# Side-chain changes in a nanobody against Ycf40

The target was the bacterial Ycf40 protein, possibly a single domain of it: MVETVRVNGEERTFAPGTTVSAMLAQLALEPRLLVIERNGDILHRQDWEQTTVAPGDRFEIVTVVGGG

The starting binder was a 125-residue nanobody (VHH): DVQLVESGGGLVQPGGSLRLSCAASGFTSSIKLMGWFRQAPGKEREFIGAINTGDGVLYYAISERGRFTISRDNSKNTLYLQMNSLRPEDTAVYYCAALLRSSRGTSSPQSYDYWGQGTLVTVSS

Predicted structure:
């Protein structure tokens, strides 16, 4: 029993009820410097702990780097 | 009106490097973000990264794992994508895009207002 979502264009599976925060941990991503878009909209950081992944979700996870 | 022209695409062997350029012209003072996307055959357009033209902050898709570097030339209105350690999976048409409105920053193609015609990168042995 898994939830299939897309993360940066690739299919990924997670247990039902996995939060966005838990998804980041499972992907070994440090959340401090990330911006997440869900289904075309920014998912604000204050919502990551209370938002669960849903079947068919599309996530774009990006790293923010100062000054290039 | 903004016009974007990519260049620098071509055939490269696995492990090689390539630098793409994107020249912007027209009403370029209104550009808030300039970004790179790519689209491989049969796949959706994929965000690579972007730069905020005001503060220089860089955004990279997590999947690139540091192989790609975005920079902007001091002569302005030219965006670069340095691609290293290229793999056959990087074969795609690479697009430059510009976001003009002061909206929420985004990696979604639907948020970008202007697009170049694309430049083909082929990574093949």
């Amino acid at each position: 029993m898994v939830e299939t979502v897309r993360v940066n264009g690739e299919e990924r599976t997670f247990a039902p009820g996995t939060t966005v925060s838990a998804m980041l941990a499972q992907l070994a991503l440090e959340p401090r410097l990330l911006v997440i878009e869900r289904n075309g909209d920014i998912l604000h950081r204050q919502d990551w702990e209370q938002t669960t992944v849903a079947p068919g979700d599309r996530f774009e996870i990006v790293t923010v780097v100062g000054g290039g | 009106d903004v016009q974007l022209v990519e260049s620098g695409g071509g055939l490269v062997q696995p492990g090689g490097s390539l630098r793409l350029s994107c020249a912007a012209s027209g009403f370029t003072s209104s550009i808030k973000l300039m970004g790179w996307f790519r689209q491989a055959p049969g796949k959706e357009r994929e965000f690579i990264g972007a730069i905020n033209t005001g503060d220089g902050v860089l955004y990279y898709a997590i999947s690139e794992r540091g192989r790609f570097t975005i920079s902007r030339d001091n002569s302005k209105n030219t965006l670069y994508l340095q691609m290293n350690s290229l793999r056959p999976e990087d074969t795609a048409v690479y697009y430059c895009a510009a976001l003009l409105r002061s909206s929420r920053g985004t990696s979604s193609p639907q948020s970008y207002d202007y697009w170049g015609q694309g430049t083909l990168v082929t990574v093949s042995s």

Numbering runs sequentially along each chain rather than by an antibody scheme. All structures and binding outcomes here came from computed predictions, not measurements.

## The site

The site centred on the target strand from Glu60 to Val65, with Val35 and Glu37 on another strand and a glycine tail at positions 66–68. Binder Leu58, Tyr60 and Ile62 paired backbone to backbone with target Val65, Thr63 and Ile61. Binder Glu44 formed a salt bridge with target Arg58, while Thr106 and Ser107 of CDR3 hydrogen-bonded to target Glu37.

Each candidate was built on, and compared with, the template: the best design up to that point.

## Candidate 1: Val57→Thr

Were the binder to take on Val57→Thr in CDR2, the predicted result would be no change in binding. Valine only grazed target Val64, Val65 and Gly67, and the similarly sized threonine added just a light touch on Gly66. The template stayed as it was.

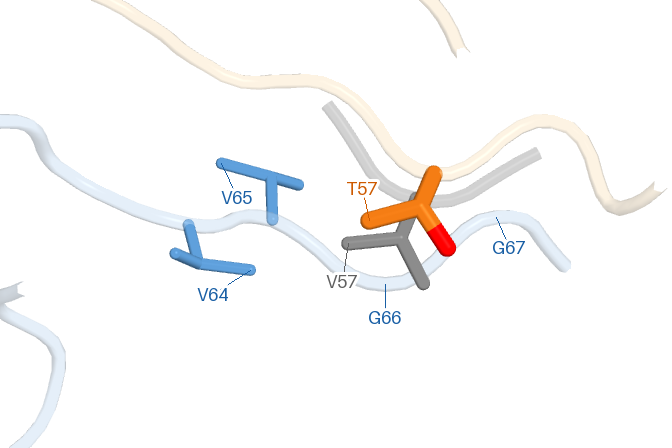
Val57→Thr beside target Val64, Val65, Gly66 and Gly67, with the old side chain gray, the new one orange and the target's residues blue. The close-ups each come from a single predicted structure, whose polar contacts are dashed; some don't hold up in repeat predictions, and the text doesn't count them.

## Candidate 2: Val57→Thr and Gly105→Phe

Pairing Val57→Thr with Gly105→Phe in CDR3 gave a binder predicted to be far tighter than the template. Gly105 had only brushed target Glu37 and Ile42, whereas phenylalanine lay against target Val35 and Val62. Binder Thr106 lost a backbone hydrogen bond to target Glu37.

Since Val57→Thr alone had been neutral, the gain pointed to Phe105, probably because its ring covered nonpolar surface that glycine could not. Both mutations were carried forward.

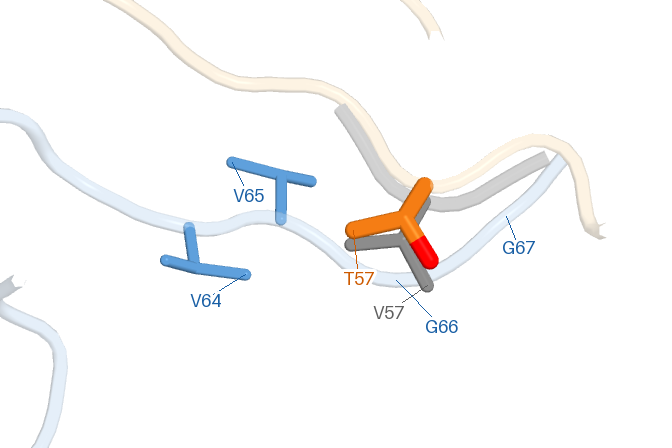
Val57→Thr with target Val64, Val65, Gly66 and Gly67.

## Candidate 3: Phe105→Val

For Phe105→Val, the model expected binding to fall sharply. Valine touched target Glu37 and Val62 and made a backbone hydrogen bond to Glu37, but the pose shifted. Binder Glu44 lost its salt bridge, Ile62 lost its backbone pairing, and Ser107 traded its backbone bond to target Glu37 for a bond to Glu60. Valine was probably too short to replace the ring, and Phe105 stayed.

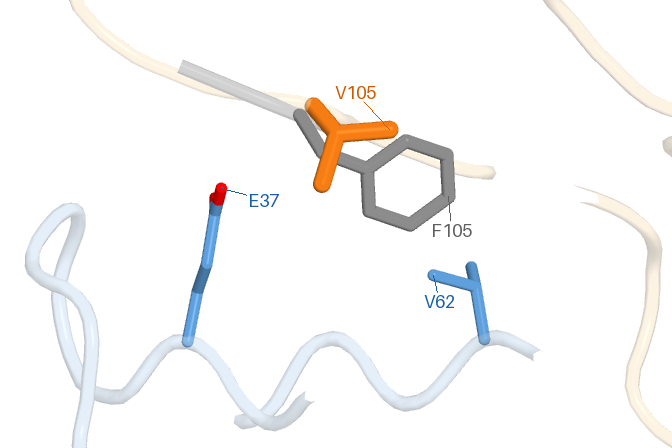
Phe105→Val with target Glu37 and Val62, the old binder laid onto the new pose.

## Candidate 4: Arg104→Ser and Ser108→Lys

Were CDR3 to take on Arg104→Ser and Ser108→Lys, predicted binding would stay about the same. Neither residue at 104 held a steady contact. Ser108 had skimmed target Glu37, while the longer lysine reached target Gly40 and hydrogen-bonded to its backbone. The new contact brought no evident net benefit, and neither mutation was kept.

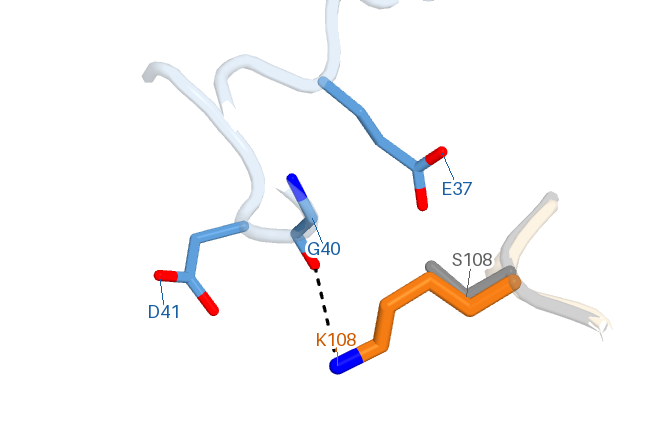
Ser108→Lys with target Glu37, Gly40 and Asp41.

## Candidate 5: Tyr59→Phe

The framework mutation Tyr59→Phe left predicted binding on par with the template. Both rings rested on target Val62 and Val64, which suggested that the hydroxyl added little on this nonpolar patch. The template retained Tyr59.

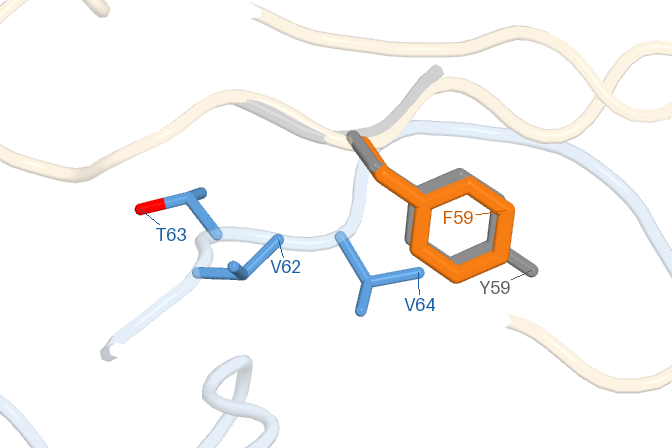
Tyr59→Phe with target Val62, Thr63 and Val64.

## Candidate 6: Leu58→Tyr

For Leu58→Tyr in CDR2, the model expected binding to hold. Either residue bonded to target Val65 backbone to backbone, an interaction that needs no particular side chain. That may explain the tolerance, and Leu58 remained.

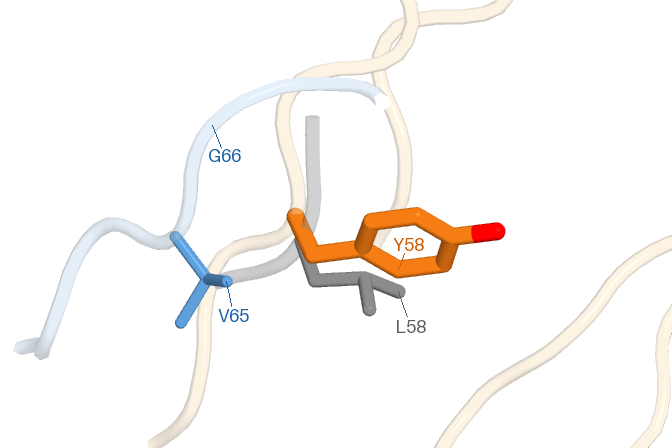
Leu58→Tyr with target Val65 and Gly66.

## Candidate 7: Thr106→His

Were CDR3 to carry Thr106→His, the expected result would be a loss of binding. Both residues made only glancing contact with target Glu37, and binder Ser107 even gained packing against target Glu60. The contacts did not explain the loss, and the mutation was dropped.

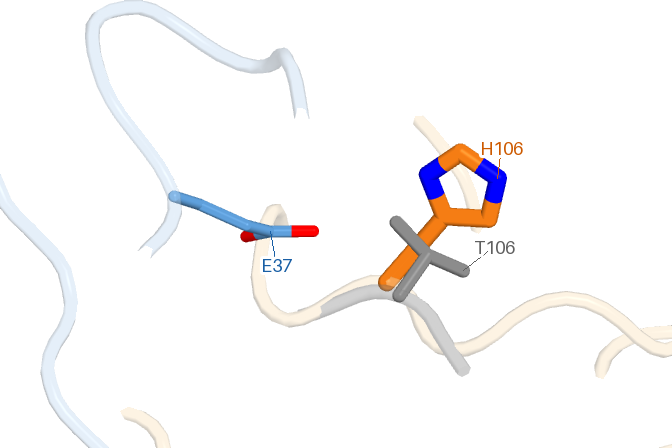
Thr106→His with target Glu37.

## Candidate 8: Ser107→Phe

With Ser107→Phe in CDR3, the binder was predicted to be tighter than the template. Phenylalanine gave up serine's side-chain hydrogen bond to target Glu37, kept the backbone one, and settled against target Val35, Glu60 and Val62.

Its neighbours adjusted. Binder Phe105 left the two valines for target Ile42, and binder Arg104 gained a salt bridge with target Asp41 and a hydrogen bond to the Gly40 backbone. Two rings probably covered more nonpolar surface than one. This candidate became the template.

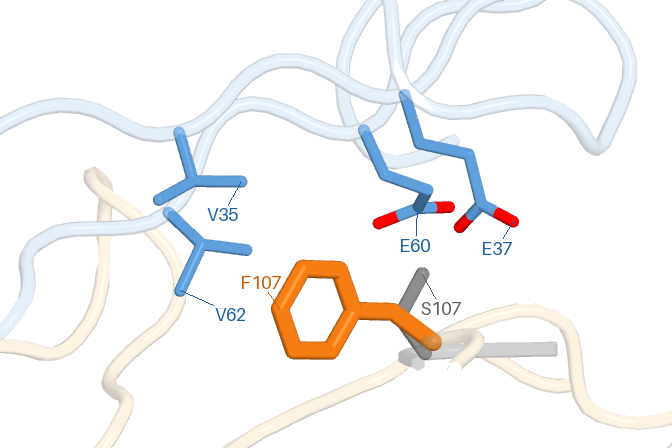
Ser107→Phe with target Val35, Glu37, Glu60 and Val62.

## Candidate 9: Phe107→Arg

For Phe107→Arg, the model expected binding to fall steeply. No reliable pose emerged, so arginine's contacts could not be read. Although target Glu37 and Glu60 offered opposite charges, the valines that the ring had covered were presumably a poor home for a charged group. Phe107 stayed.

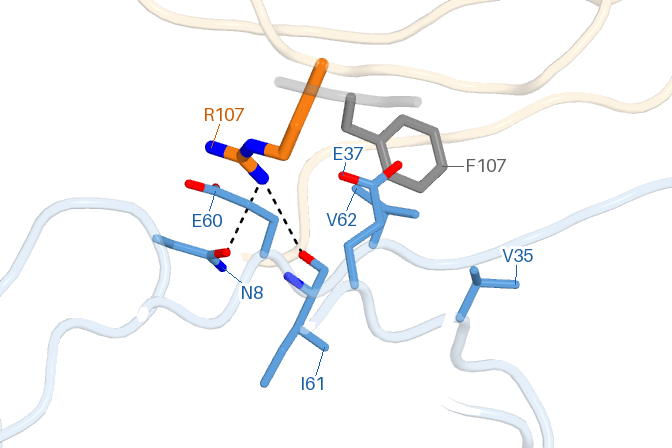
Phe107→Arg with target Asn8, Val35, Glu37, Glu60, Ile61 and Val62.

## Candidate 10: Asp55→Ser

Were CDR2 to take on Asp55→Ser, no change in binding would be expected. Aspartate lightly touched target Gly67, and serine did the same with Gly67 and Gly68. Charge seemed to matter little at this edge of the site, and the template was unchanged.

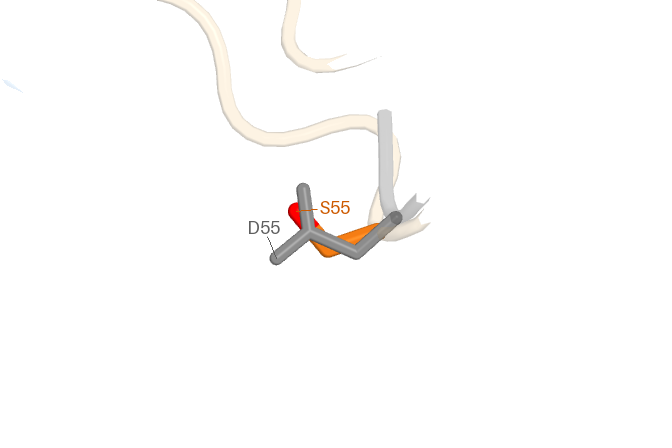
Asp55→Ser, with no target residue close enough to be drawn.

## Candidate 11: Tyr59→Phe and Arg104→Tyr

Together, Tyr59→Phe and Arg104→Tyr gave a binder predicted to be far looser than the template, and neither was kept. The complex could not be modelled with confidence. Tyr59→Phe had been neutral on an earlier template, so suspicion fell on position 104, where tyrosine could not replace the salt bridge to target Asp41. Arg104 had seemed dispensable in candidate 4, but it had no steady partner then.

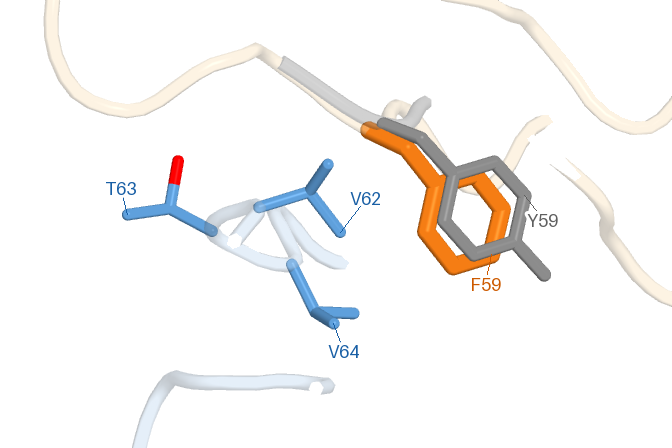
Tyr59→Phe with target Val62, Thr63 and Val64.

## Candidate 12: Thr57→Trp

For Thr57→Trp in CDR2, the model expected binding to hold steady. Tryptophan pressed against target Val64, Val65 and Gly66, which threonine had only skimmed. Extra contact near a presumably flexible glycine tail seemed to be worth little, and Thr57 remained.

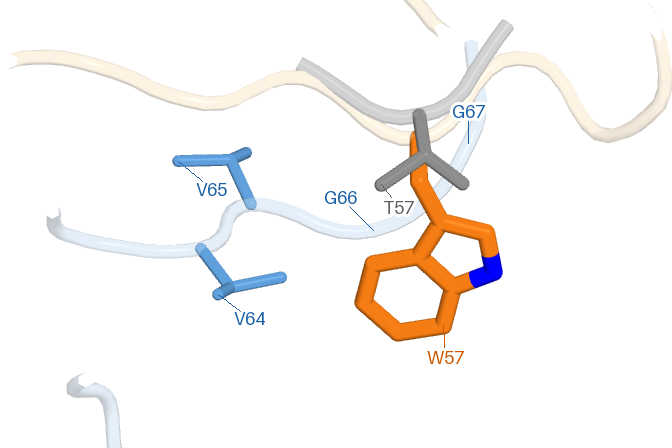
Thr57→Trp with target Val64, Val65, Gly66 and Gly67.

## Candidate 13: Thr106→Gly

Were the binder to take on Thr106→Gly, the predicted result would be an improvement in binding. In this template threonine hydrogen-bonded to target Glu37, which glycine scarcely reached. Binder Arg104 also lost its bond to the backbone of target Gly40.

These losses did not account for a gain. Glycine's small size and backbone freedom may have eased the loop between its two phenylalanines, which would also fit the earlier result with bulky histidine. Gly106 joined the template.

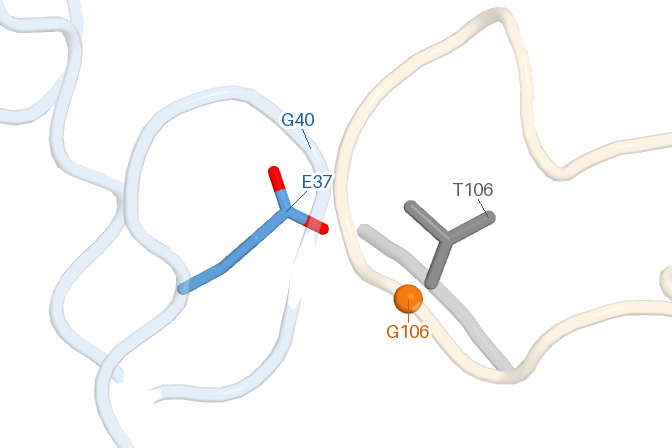
Thr106→Gly with target Glu37 and Gly40.

## Candidate 14: Phe107→Tyr

With Phe107→Tyr, the binder was computed to be much looser than the template. Tyrosine still met target Glu60 and Val62, but left Val35 and Glu37 and hydrogen-bonded to the backbone of target Asn8. Binder Phe105 and Ile62 gained packing, yet the Glu44 and Arg104 salt bridges and the Ile62 backbone pairing disappeared. Accommodating the hydroxyl apparently disturbed the wider interface, so Phe107 stayed.

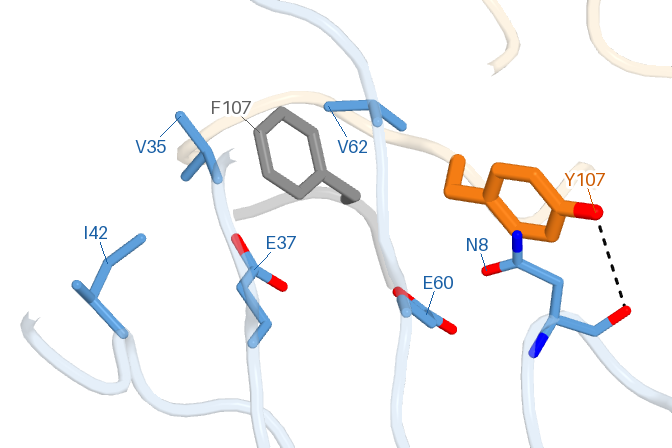
Phe107→Tyr with target Asn8, Val35, Glu37, Ile42, Glu60 and Val62.

## Candidate 15: Gly56→Leu and Gly106→Lys

For Gly56→Leu in CDR2 with Gly106→Lys in CDR3, the model expected a large fall in binding. Both glycines had made only faint contact. Leucine now leaned on target Gly67 and lysine bonded to the backbone of target Gly40, while binder Glu44 and Phe107 gained packing against target Arg6 and Glu37, respectively. Losing either glycine may have strained its loop, but the effects could not be separated. Neither mutation was kept.

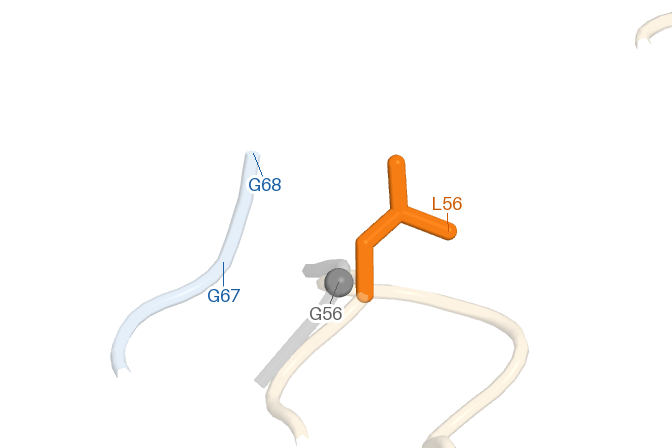
Gly56→Leu with target Gly67 and Gly68.

## Candidate 16: Leu58→Phe and Ser108→Tyr

Were the binder to carry Leu58→Phe and Ser108→Tyr, the predicted result would be a large loss of binding. Phe58 preserved leucine's contacts with target Val65. Ser108, which by now hydrogen-bonded to target Glu37, gave way to a ring lying against target Glu37, Asn39, Gly40 and Glu60 and bonding to the Arg58 backbone. Crowding this acidic patch was the likelier cause, although neither mutation was tried alone. The template stood.

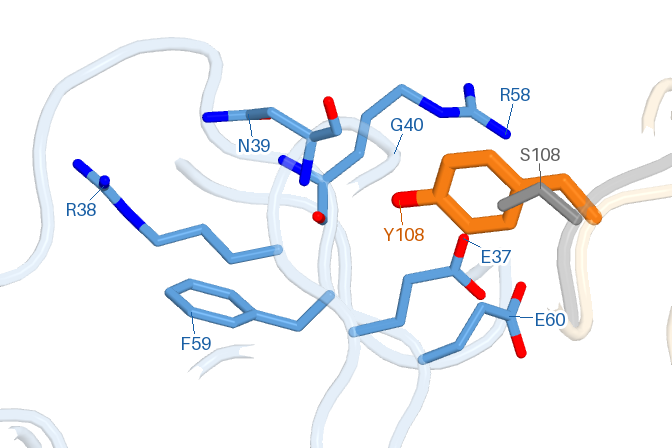
Ser108→Tyr with target residues including Glu37, Asn39, Gly40, Arg58 and Glu60.

## Candidate 17: Phe107→Thr

Phe107→Thr gave a binder modelled as far looser than the template. Threonine hydrogen-bonded to target Glu37 and touched Glu60 but missed both valines. Binder Phe105 and Ile62 picked up packing, while the Glu44 salt bridge and the backbone bonds of Ile62 and Ser108 were lost. A small polar residue apparently could not fill the ring's place, and the mutation was dropped.

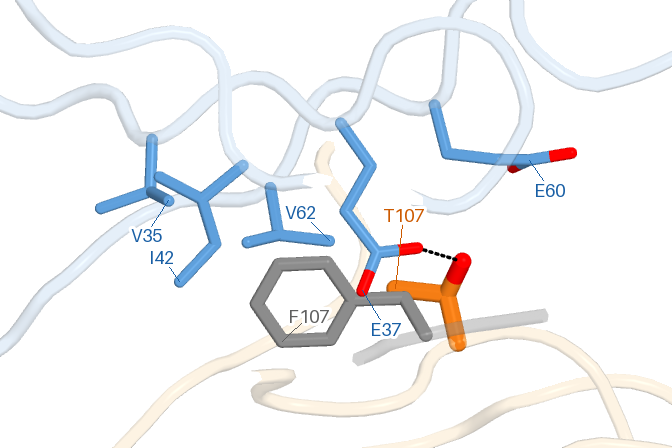
Phe107→Thr with target Val35, Glu37, Ile42, Glu60 and Val62.

## Candidate 18: Asp55→Asn

For Asp55→Asn, the model expected binding to hold. Both side chains merely grazed target Gly67, again suggesting that the charge here contributed little. The template kept Asp55.

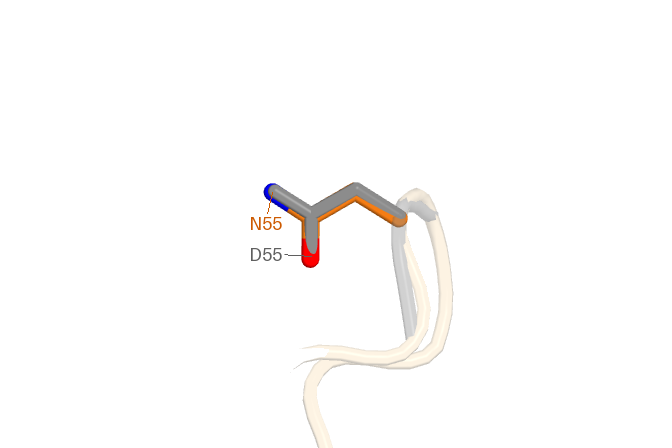
Asp55→Asn, with no target residue near enough to be drawn.

## The resulting design

The best design overall was candidate 13, which carried Val57→Thr, Gly105→Phe, Thr106→Gly and Ser107→Phe. It was predicted to bind far better than the start, with a confidently modelled interface.

Its sequence was: DVQLVESGGGLVQPGGSLRLSCAASGFTSSIKLMGWFRQAPGKEREFIGAINTGDGTLYYAISERGRFTISRDNSKNTLYLQMNSLRPEDTAVYYCAALLRSSRFGFSPQSYDYWGQGTLVTVSS

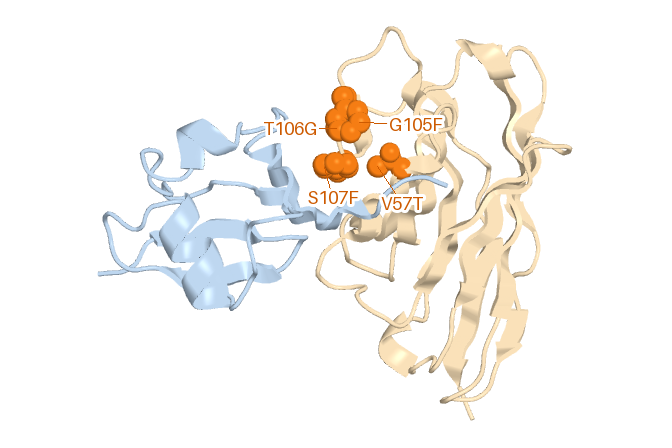
The whole final complex, with the target pale blue, the binder pale orange and the side chains that differ from the start as orange spheres.

## What this target wants from a binder

The predictions favored phenylalanine at binder position 107, over target Val35, Glu60 and Val62, and another at 105, against target Ile42, with glycine between them. Flanking these, the favored design had Arg104 to pair with target Asp41 and a small, polar Ser108 to bond to target Glu37, though evidence for those two came only from paired mutations.

The rest of the modelled interface relied on backbone pairing by binder Leu58, Tyr60 and Ile62, aromatic packing by Phe47 and Tyr59, and the salt bridge from Glu44 to target Arg58. Binder positions 55, 57, 58 and 59 tolerated the single mutations tried, without gain.

The predictions argued against charged or hydroxyl-bearing residues at 107, even tyrosine, against small residues at 105, and against bulk at 106. They also favored preserving the Glu44 salt bridge and Ile62 backbone pairing, since candidates that lost both ranked far lower whatever contacts they gained.